A nanobody against Sphingomonadales flagellin

The starting design was a 113-residue nanobody (VHH) modelled against a Sphingomonadales sequence annotated as flagellin, possibly a single domain of the protein. Every structure and every effect on binding described here was a computational prediction, and none was measured.

Target: MLMLRQNPHDAYRKVQVNARILGSDHKDLVAICFEQVVSEVGRAIRANETGDTTNRSEALTRAIAAITALEMGLDRSNPVAGALEQLYGAARETILGCVVSFNTEAMSEVRSDFAEIGAALTAAN

Starting design: QVQLQESGGGLVQAGGSLRLSCAASGNPLDLLFMGWYRQAPGKEREFVAAILGSRRTYYADSVKGRFTISRDNAKNTVYLQMNSLKPEDTAVYYCASGVSSYWGQGTQVTVSS

The two are predicted to dock like this:
């Protein structure tokens, strides 16, 4: 069990987010990671529909990286951290399961949830 | 700047029901990221329930099926409906905002056997 975590900004850099976030606070970086999950899950669904296994695998990998950044950057003192941890864990399980057997319905739900929650985070800023 | 005020606590017999309210003032988007926690004497504060966004609700295993979290945007209020109460539900209940990271003052719930 890790007692120390990486600086949240360092974790977010691993997902190669847009340079416009330079100087952004923690909430902006979280919102960008939510958008990254939405984007890569959508790409994985489309790649799966066309049988494009290379792009599908790449999208799944990038979606997992964004989820990992969100998990590593989670502020455990936040009152809803436990619920966010559950959201991220369920999304991770769904995405990893798609490596073996792609589940478009479950992935569409991941996309919808992250889009709604990410939009609410942006509006709260 | 966010102020959270819990109400609705009290004494109730086992098997009874209570509805806790958490009125929020300040940013109305706080209602999209609200949680309920409880703390019994000598124990750590524990998660009870949360709302994330417009539709996702989460519950501790110990309260699933008995407690329901809900929101009334017109009143800027989040509720915790507690049914089938047990003596082990006795605690001070706190609401908290994930957006502002503020906690309410707490409301006592006591369930007699």
């Amino acid at each position: 069990m890790l007692m120390l975590r990486q600086n949240p900004h360092d974790a977010y850099r691993k997902v190669q987010v847009n340079a416009r976030i330079l100087g952004s606070d923690h909430k902006d970086l979280v919102a960008i990671c939510f958008e990254q999950v939405v984007s890569e899950v959508g790409r994985a669904i489309r790649a799966n529909e066309t049988g494009d296994t290379t792009n599908r695998s790449e999208a799944l990998t990038r979606a997992i990286a964004a989820i990992t950044a969100l998990e590593m950057g989670l502020d455990r003192s936040n009152p809803v951290a436990g619920a966010l941890e559950q959201l991220y864990g369920a999304a991770r399980e769904t995405i990893l399961g798609c490596v073996v057997s792609f589940n478009t319905e479950a992935m569409s739900e991941v996309r919808s949830d992250f889009a709604e929650i990410g939009a609410a985070l942006t509006a709260a800023n | 700047q966010v102020q959270l005020q819990e109400s609705g606590g009290g004494l109730v017999q086992a098997g009874g029901s209570l509805r806790l309210s958490c009125a929020a003032s300040g940013n109305p988007l706080d209602l999209l990221f609200m949680g309920w926690y409880r703390q019994a004497p000598g124990k750590e504060r524990e998660f009870v329930a949360a709302i994330l966004g417009s539709r996702r609700t989460y519950y501790a295993d110990s309260v699933k099926g008995r407690f329901t979290i809900s929101r009334d945007n017109a009143k800027n209020t989040v509720y915790l409906q507690m049914n089938s109460l047990k003596p082990e539900d006795t605690a001070v209940y706190y609401c908290a905002s994930g957006v502002s990271s503020y906690w309410g003052q707490g409301t006592q719930v006591t369930v007699s056997s």

Residues are numbered sequentially along each chain, without an antibody numbering scheme. The binder lay across two target helices and their adjoining loops. In CDR1, Phe33 covered target Ile117, Ala120 and Leu121. In CDR2, Leu52 and Tyr58 rested on the stretch from target Val80 to Leu87, while Ser54, Arg55 and Arg56 faced the acidic pair Asp113 and Glu116. Framework residues Tyr37 and Trp103 joined Ala96 of CDR3 around target Pro79.

Each design was made from, and compared with, the best sequence so far, called the parent sequence. Changes were carried forward only where stated.

1. L52V/G98Y altered two binder residues: Leu52, which lay against target Val80, Ala83 and Leu84, and Gly98, whose backbone hydrogen-bonded to target Asn78. The pair appeared to leave predicted affinity far lower. No reliable complex emerged. Valine may have fallen short of the nonpolar surface, or tyrosine may have crowded the loop around Asn78.

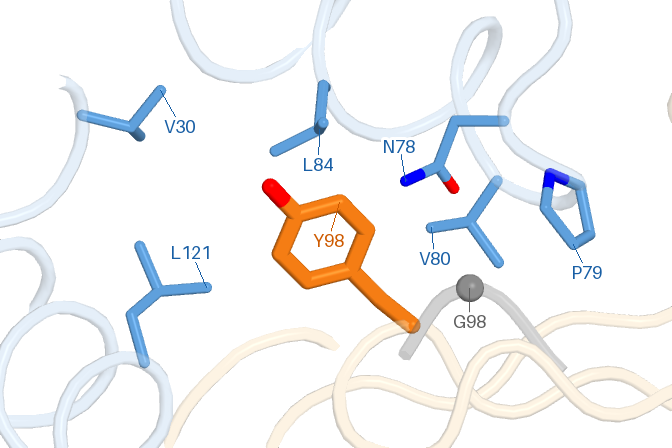
G98Y is shown near target Asn78, Pro79 and Val80, with the old side chain gray, the new one orange and target residues blue. Here and below, any dashes link polar atoms that lie close in one sampled model; only those that persist from model to model count as bonds in the text.

2. R56H replaced a CDR2 arginine that leaned on target Asp113 and formed a salt bridge with it. The variant was predicted to be a much stronger binder and became the parent sequence. His56 touched Asp113 and Ile117 and hydrogen-bonded to Glu116. Binder Leu32 and Phe47 picked up contacts, although Ser54 and Arg55 each gave up a hydrogen bond. A compact ring with polar nitrogens probably suited this boundary between acidic and nonpolar surface better than a long, flexible cation.

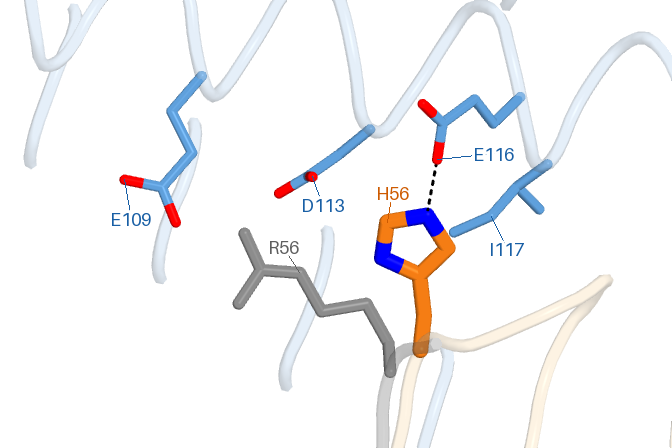
R56H is shown with target Asp113, Glu116 and Ile117.

3. M34F/Y59T changed binder Met34, which only grazed target Val80, and Tyr59, whose backbone hydrogen-bonded to target Gln86. In modelled binding, the variant was severely impaired. Phe34 came no closer to engaging Val80, and Thr59 kept no consistent contact. Position 34 usually points into a nanobody's core, so a bulkier residue may have disturbed the loops, but the two changes could not be separated.

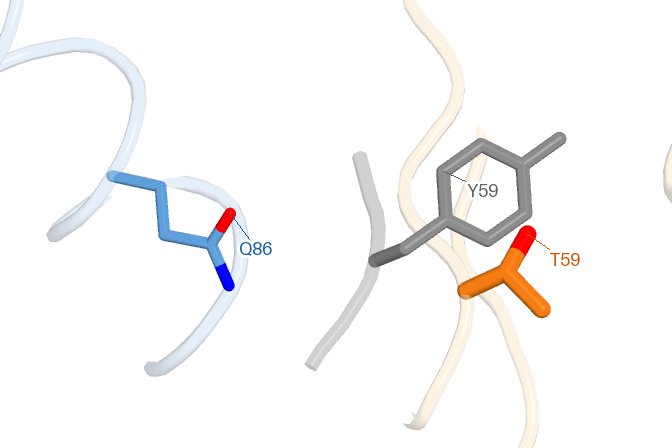
Y59T is shown with target Gln86.

4. Y58P removed the binder ring that lay across target Ala83, Gln86 and Leu87. Carrying it, the binder was expected to bind far less well than the parent sequence. Pro58 reached only Ala83, and Arg55 and His56 lost their bonds to target Glu116, though Ser54 gained hydrogen bonds there. Proline covers little surface and lacks a backbone NH, so it probably both exposed the helix and strained the binder's strand.

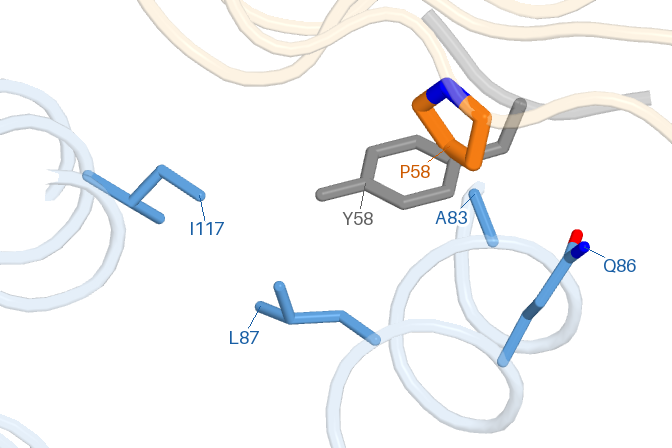
Y58P is shown with target Ala83, Gln86 and Leu87.

5. H56T/Y58F changed His56, which touched target Asp113 and Ile117 and hydrogen-bonded to Glu116, along with Tyr58, which covered Ala83, Gln86 and Leu87. Introduced together, they greatly impaired predicted binding, and the binder could not be placed with confidence. Threonine may have lacked the reach of histidine, while phenylalanine kept the ring but dropped the hydroxyl. Either loss could have mattered.

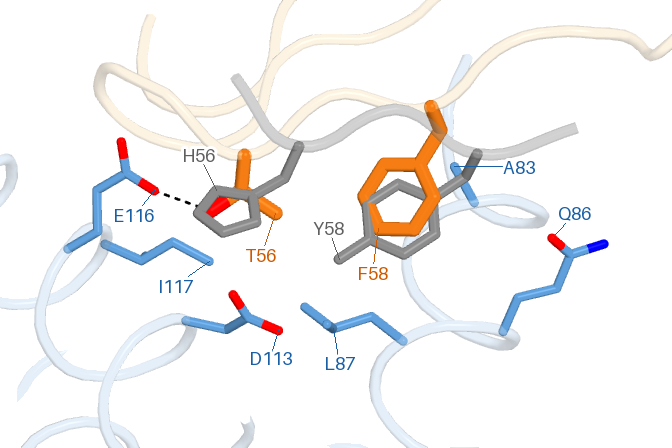
H56T/Y58F is shown with target Ala83, Gln86, Leu87, Asp113, Glu116 and Ile117.

6. R55H replaced an arginine that, in this parent sequence, formed a salt bridge with target Glu116. In the model, it seemed to leave complex formation essentially unaffected, and it was not kept. His55 merely brushed Glu116, and binder Val99 slipped off target Ala124. The salt bridge evidently contributed little, as is common where water competes for both charges.

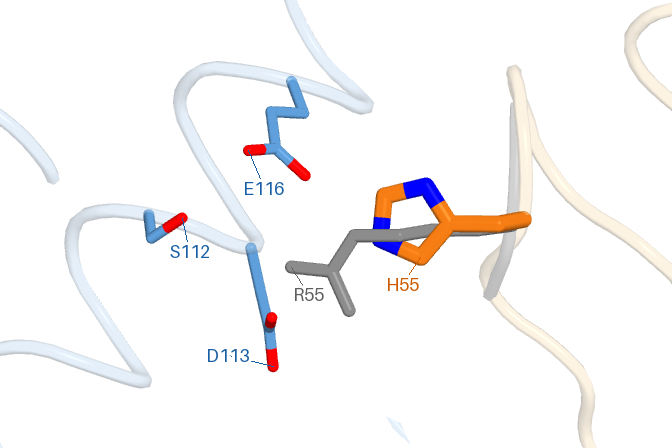
R55H is shown with target Ser112, Asp113 and Glu116.

7. G53L/R55M put nonpolar side chains in place of Gly53, which skimmed target Ala120, and Arg55, the partner of Glu116. Computed affinity came out far lower, with no dependable binding geometry. Since design 6 had tolerated loss of the salt bridge, suspicion fell on leucine crowding the CDR2 turn, although methionine beside an acidic surface may also have contributed.

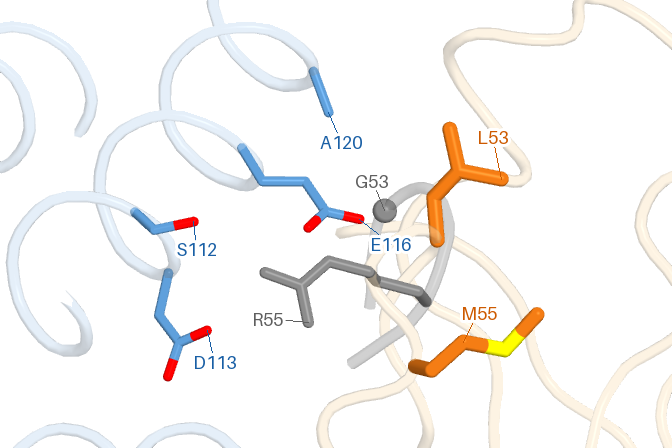
G53L/R55M is shown with target Asp113, Glu116 and Ala120.

8. Y59N/V99A changed Tyr59, with its backbone hydrogen bond to target Gln86, and Val99 of CDR3, which rested on target Ala124. The variant was predicted to be much the weaker binder. Asn59 only grazed Gln86, and Ala99 made glancing contact with Lys27 and Ala124. As in design 3, the backbone bond disappeared when tyrosine was replaced, hinting that the ring held its strand in position, though neither design tested this alone.

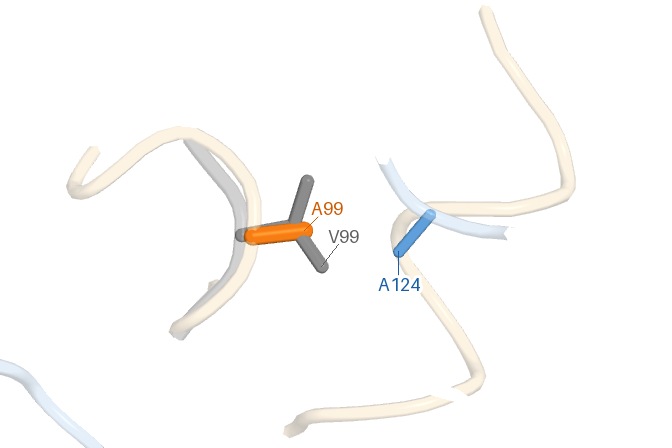
V99A is shown with target Ala124.

9. G98F added an aromatic ring to the CDR3 glycine whose backbone bonded to target Asn78. Predicted binding was heavily impaired, and the model settled on no trustworthy complex. This change stood alone, which suggested that the ring in design 1 could also have been harmful by itself. The site probably lacked room, or needed a backbone shape that glycine adopts most easily.

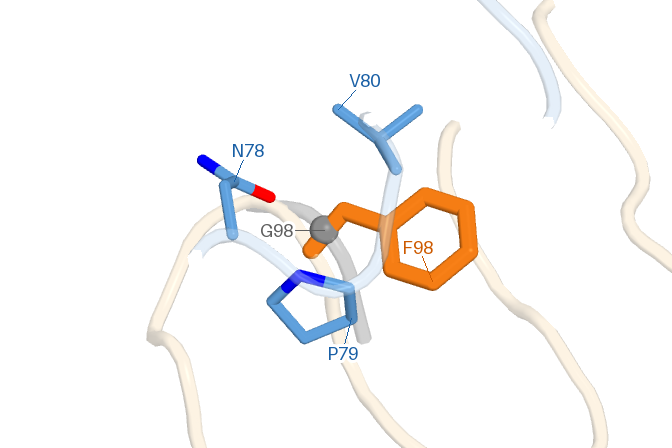
G98F is shown with target Asn78, Pro79 and Val80.

10. F33L/R55G shortened Phe33, which covered target Ile117, Ala120 and Leu121, and removed the Arg55 side chain that paired with Glu116. With both changes, the binder was far poorer in computed binding than the parent sequence. Its placement became uncertain, leaving no contacts to interpret. Leucine may have fitted the patch badly, or glycine may have loosened CDR2.

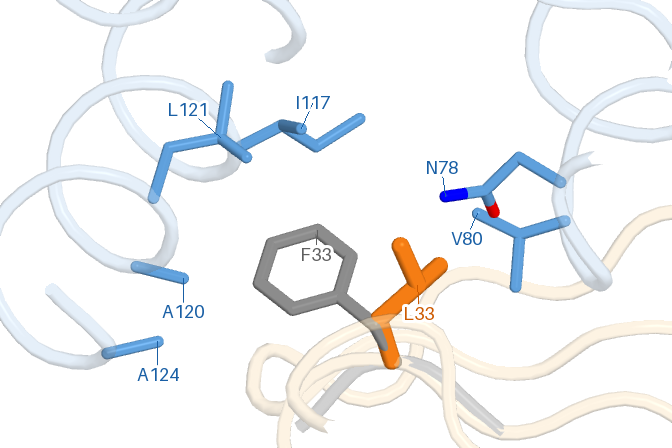
F33L, with the variant laid onto the parent's pose, is shown with target Ile117, Ala120 and Leu121.

11. L29S/S101N changed Leu29 of CDR1, which lay against target Ala124, and Ser101 of CDR3, which hovered at the edge of Asn78 and Pro79. Together they improved predicted binding, and the variant became the parent sequence. Ser29 still touched Ala124, Asn101 hydrogen-bonded to Asn78, and binder Leu32 moved from Ala120 to Ala123 and Ala124. The longer amide may have helped by reaching a polar partner, or serine may have suited the rim of the interface better than leucine.

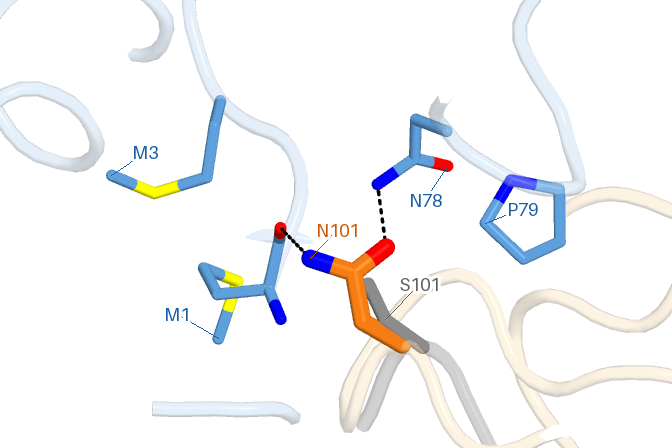
S101N is shown with target Asn78 and Pro79.

12. F33V/V99S replaced Phe33, by then spread over target Val80, Ile117, Ala120 and Leu121, and Val99, which sat on Ala124. The pair seemed to favor complex formation in the model and was carried into the new parent sequence. The binder shifted on the target. Val33 kept Ala120 and Leu121, while Ser99 hydrogen-bonded through its backbone to Lys27 and also bonded to the backbone of Ala120. Binder Ser29 and Leu32 moved onto Ala120, and Leu52 gained Leu84. The smaller residues may have let the binder settle differently, though neither could be credited alone.

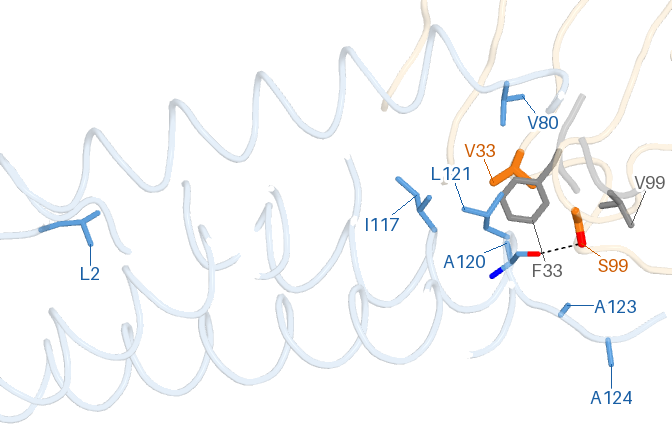
F33V/V99S is shown with target Val80, Ile117, Ala120, Leu121 and Ala124.

13. L52R/H56N changed Leu52, now nestled among target Val80, Ala83, Leu84, Leu87 and Ile117, and His56, which touched Leu87 and hydrogen-bonded to Asp113. Predicted affinity fell steeply, and no credible complex was found. Burying a charge in so nonpolar a site was the likeliest cause, although asparagine also gave up the flat ring of histidine.

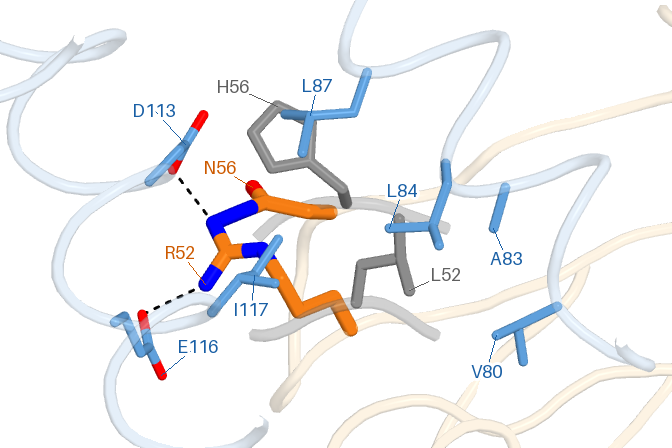
L52R/H56N is shown with target Val80, Ala83, Leu84, Leu87, Asp113 and Ile117.

14. Y58H/S97R changed Tyr58, which rested on target Ala83 and Gln86, and Ser97, which scarcely met Pro79. The variant was computed to be a far weaker binder than the parent sequence. His58 kept the same partners and Arg97 hydrogen-bonded to target Asn125, but binder Ser29 lost its contact with Ala120 and Ser99 its hydrogen bond there. Arginine may have displaced CDR3, or the smaller ring may have covered the helix less well.

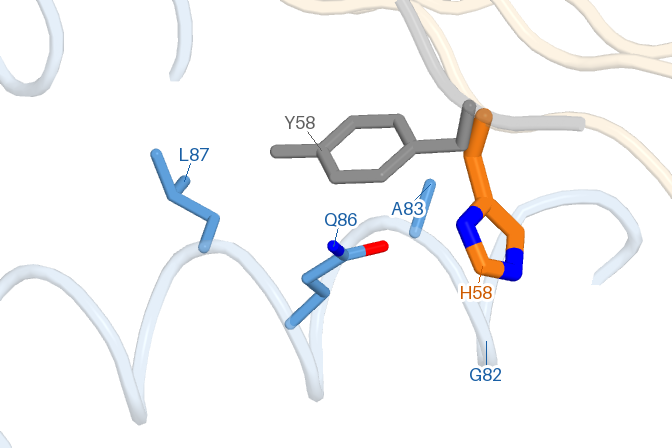
Y58H is shown with target Ala83, Gln86 and Leu87.

15. G98Q placed a flexible polar side chain on Gly98, whose backbone still bonded to target Asn78. In predicted binding, the variant was badly impaired. Gln98 lay against Leu121 and no longer made that bond. Binder Ser29 and Val33 left Ala120, and Leu52 left Val80. Since glutamine was disfavored as well as phenylalanine, the difficulty probably lay in adding bulk or losing glycine's backbone freedom.

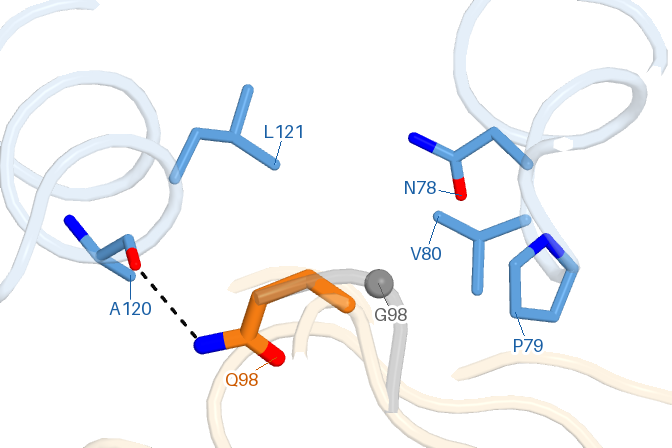
G98Q is shown with target Asn78, Pro79, Val80 and Leu121.

16. R55Y/S99E replaced Arg55, now salt-bridged to target Asp113, and Ser99, which hydrogen-bonded to Lys27 and the backbone of Ala120. Bearing both, the binder was expected to bind much more weakly, and its position on the target was unresolved. Glutamate normally cannot donate a hydrogen bond as the serine hydroxyl does, and tyrosine removed a charge that complemented Asp113. Their shares of the effect were unknown.

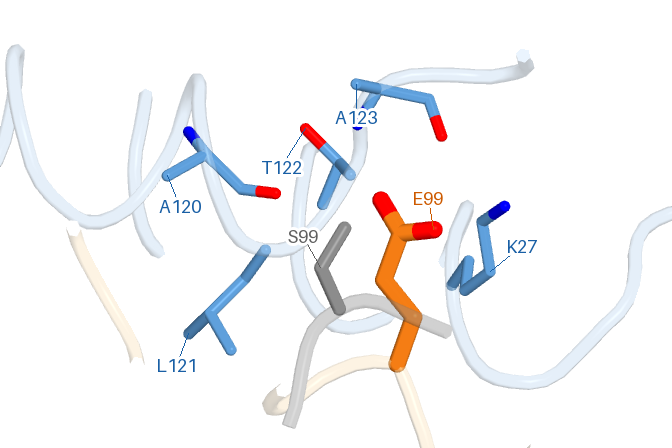
S99E is shown with target Lys27, Ala120 and Leu121.

17. L52V/A96L shortened Leu52, in its nonpolar site between the target helices, and enlarged Ala96, which sat against target Pro79. The combination sharply impaired modelled binding and gave no convincing arrangement of the two chains. Valine may have left a cavity, while leucine may have overfilled the space around Pro79. As in design 1, L52V could not be judged separately.

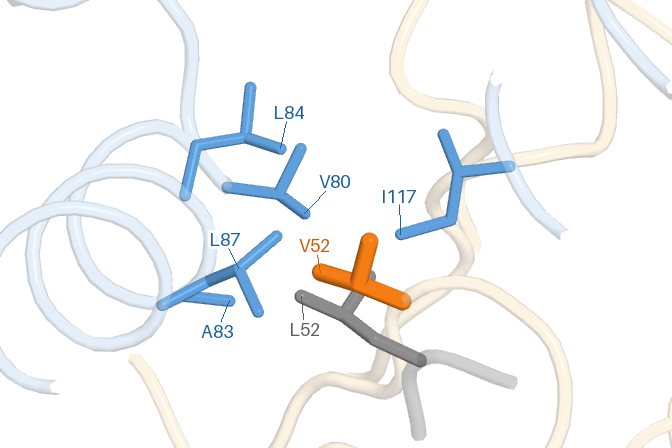
L52V is shown with target Val80, Ala83, Leu84, Leu87 and Ile117.

18. S99D put a carboxylate on the CDR3 residue that bonded to target Lys27 and Ala120. Relative to the parent sequence, it strongly disfavored predicted complex formation. Asp99 kept the backbone bond to Lys27 and touched Leu121, but lost the bond to Ala120. Binder Val33 also left Ala120. An acid probably sat poorly beside a backbone carbonyl and a leucine, despite the nearby lysine, a reading consistent with design 16.

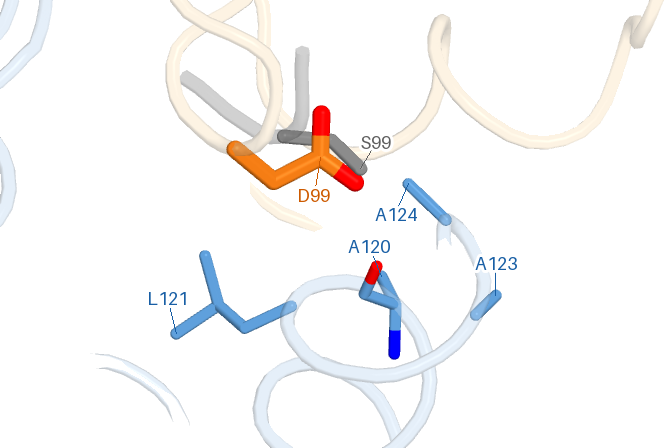
S99D is shown with target Ala120, Leu121, Ala123 and Ala124.

19. V33I/Y58V lengthened Val33, which touched target Ala120 and Leu121, and shortened Tyr58, which lay on Ala83 and Gln86. The pair appeared to leave computed affinity far lower. Ile33 additionally reached Val80 and Ile117, and Val58 kept the tyrosine's partners, yet binder His56 lost its hold on Asp113 and Ser99 its bond to Lys27. The added nonpolar contact may have come at the expense of these polar anchors, though which change displaced them was unclear.

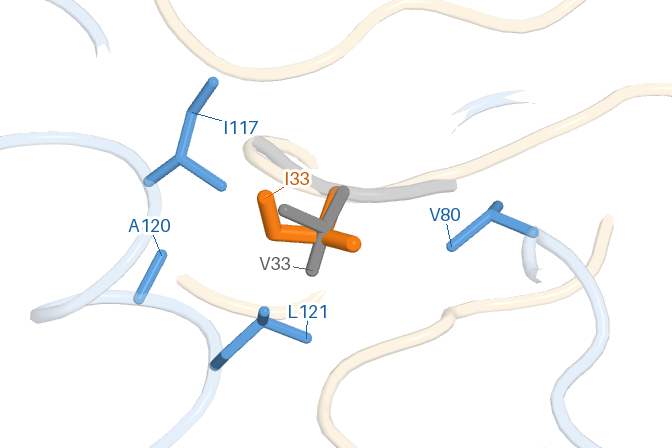
V33I is shown with target Val80, Ile117, Ala120 and Leu121.

The best sequence overall was design 12, which carried L29S/F33V/R56H/V99S/S101N. It was predicted to bind far better than the starting design, and its interface was modelled with confidence.

Final design: QVQLQESGGGLVQAGGSLRLSCAASGNPSDLLVMGWYRQAPGKEREFVAAILGSRHTYYADSVKGRFTISRDNAKNTVYLQMNSLKPEDTAVYYCASGSSNYWGQGTQVTVSS

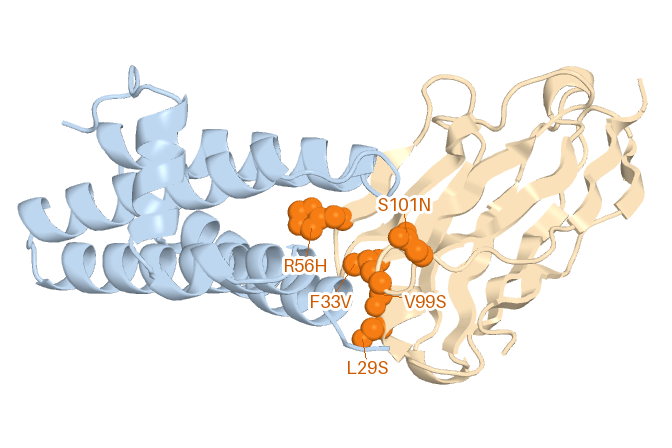
The whole final complex is shown with the target pale blue, the binder pale orange and the side chains that differ from the start as orange spheres.

The predictions favored a nonpolar center held by well-placed hydrogen bonds. Binder Leu52 filled the site formed by target Val80, Ala83, Leu84, Leu87 and Ile117, and Tyr58 covered Ala83 and Gln86. Every design that altered either fared much worse, although only Y58P was tested alone. Target Ala120 was met by binder Ser29, Leu32 and Val33, with the small valine favored in combination with Ser99. Target Pro79 was enclosed by Tyr37, Ala96 and Trp103, of which only Ala96 was varied.

At the acidic patch of target Asp113 and Glu116, the predictions clearly preferred histidine to arginine at binder position 56, alongside hydrogen bonds from Ser54. Position 55 accepted either residue when the two were compared. In CDR3, they favored glycine at 98 for the backbone bond to target Asn78, and a small, neutral hydrogen-bond donor at 99. Asn101 arrived with Ser29 in a favorable pair but was not among the main contacts of the final complex.

The clearest things to avoid were a bulky side chain at binder position 98, an acid at 99 and proline at 58. Paired changes also cautioned against a charge or a shorter residue at 52, bulk at 53 or 96, and replacement of Tyr59. New contacts gave no predicted benefit when the bonds to target Asn78, Asp113 or Ala120 were lost in making them.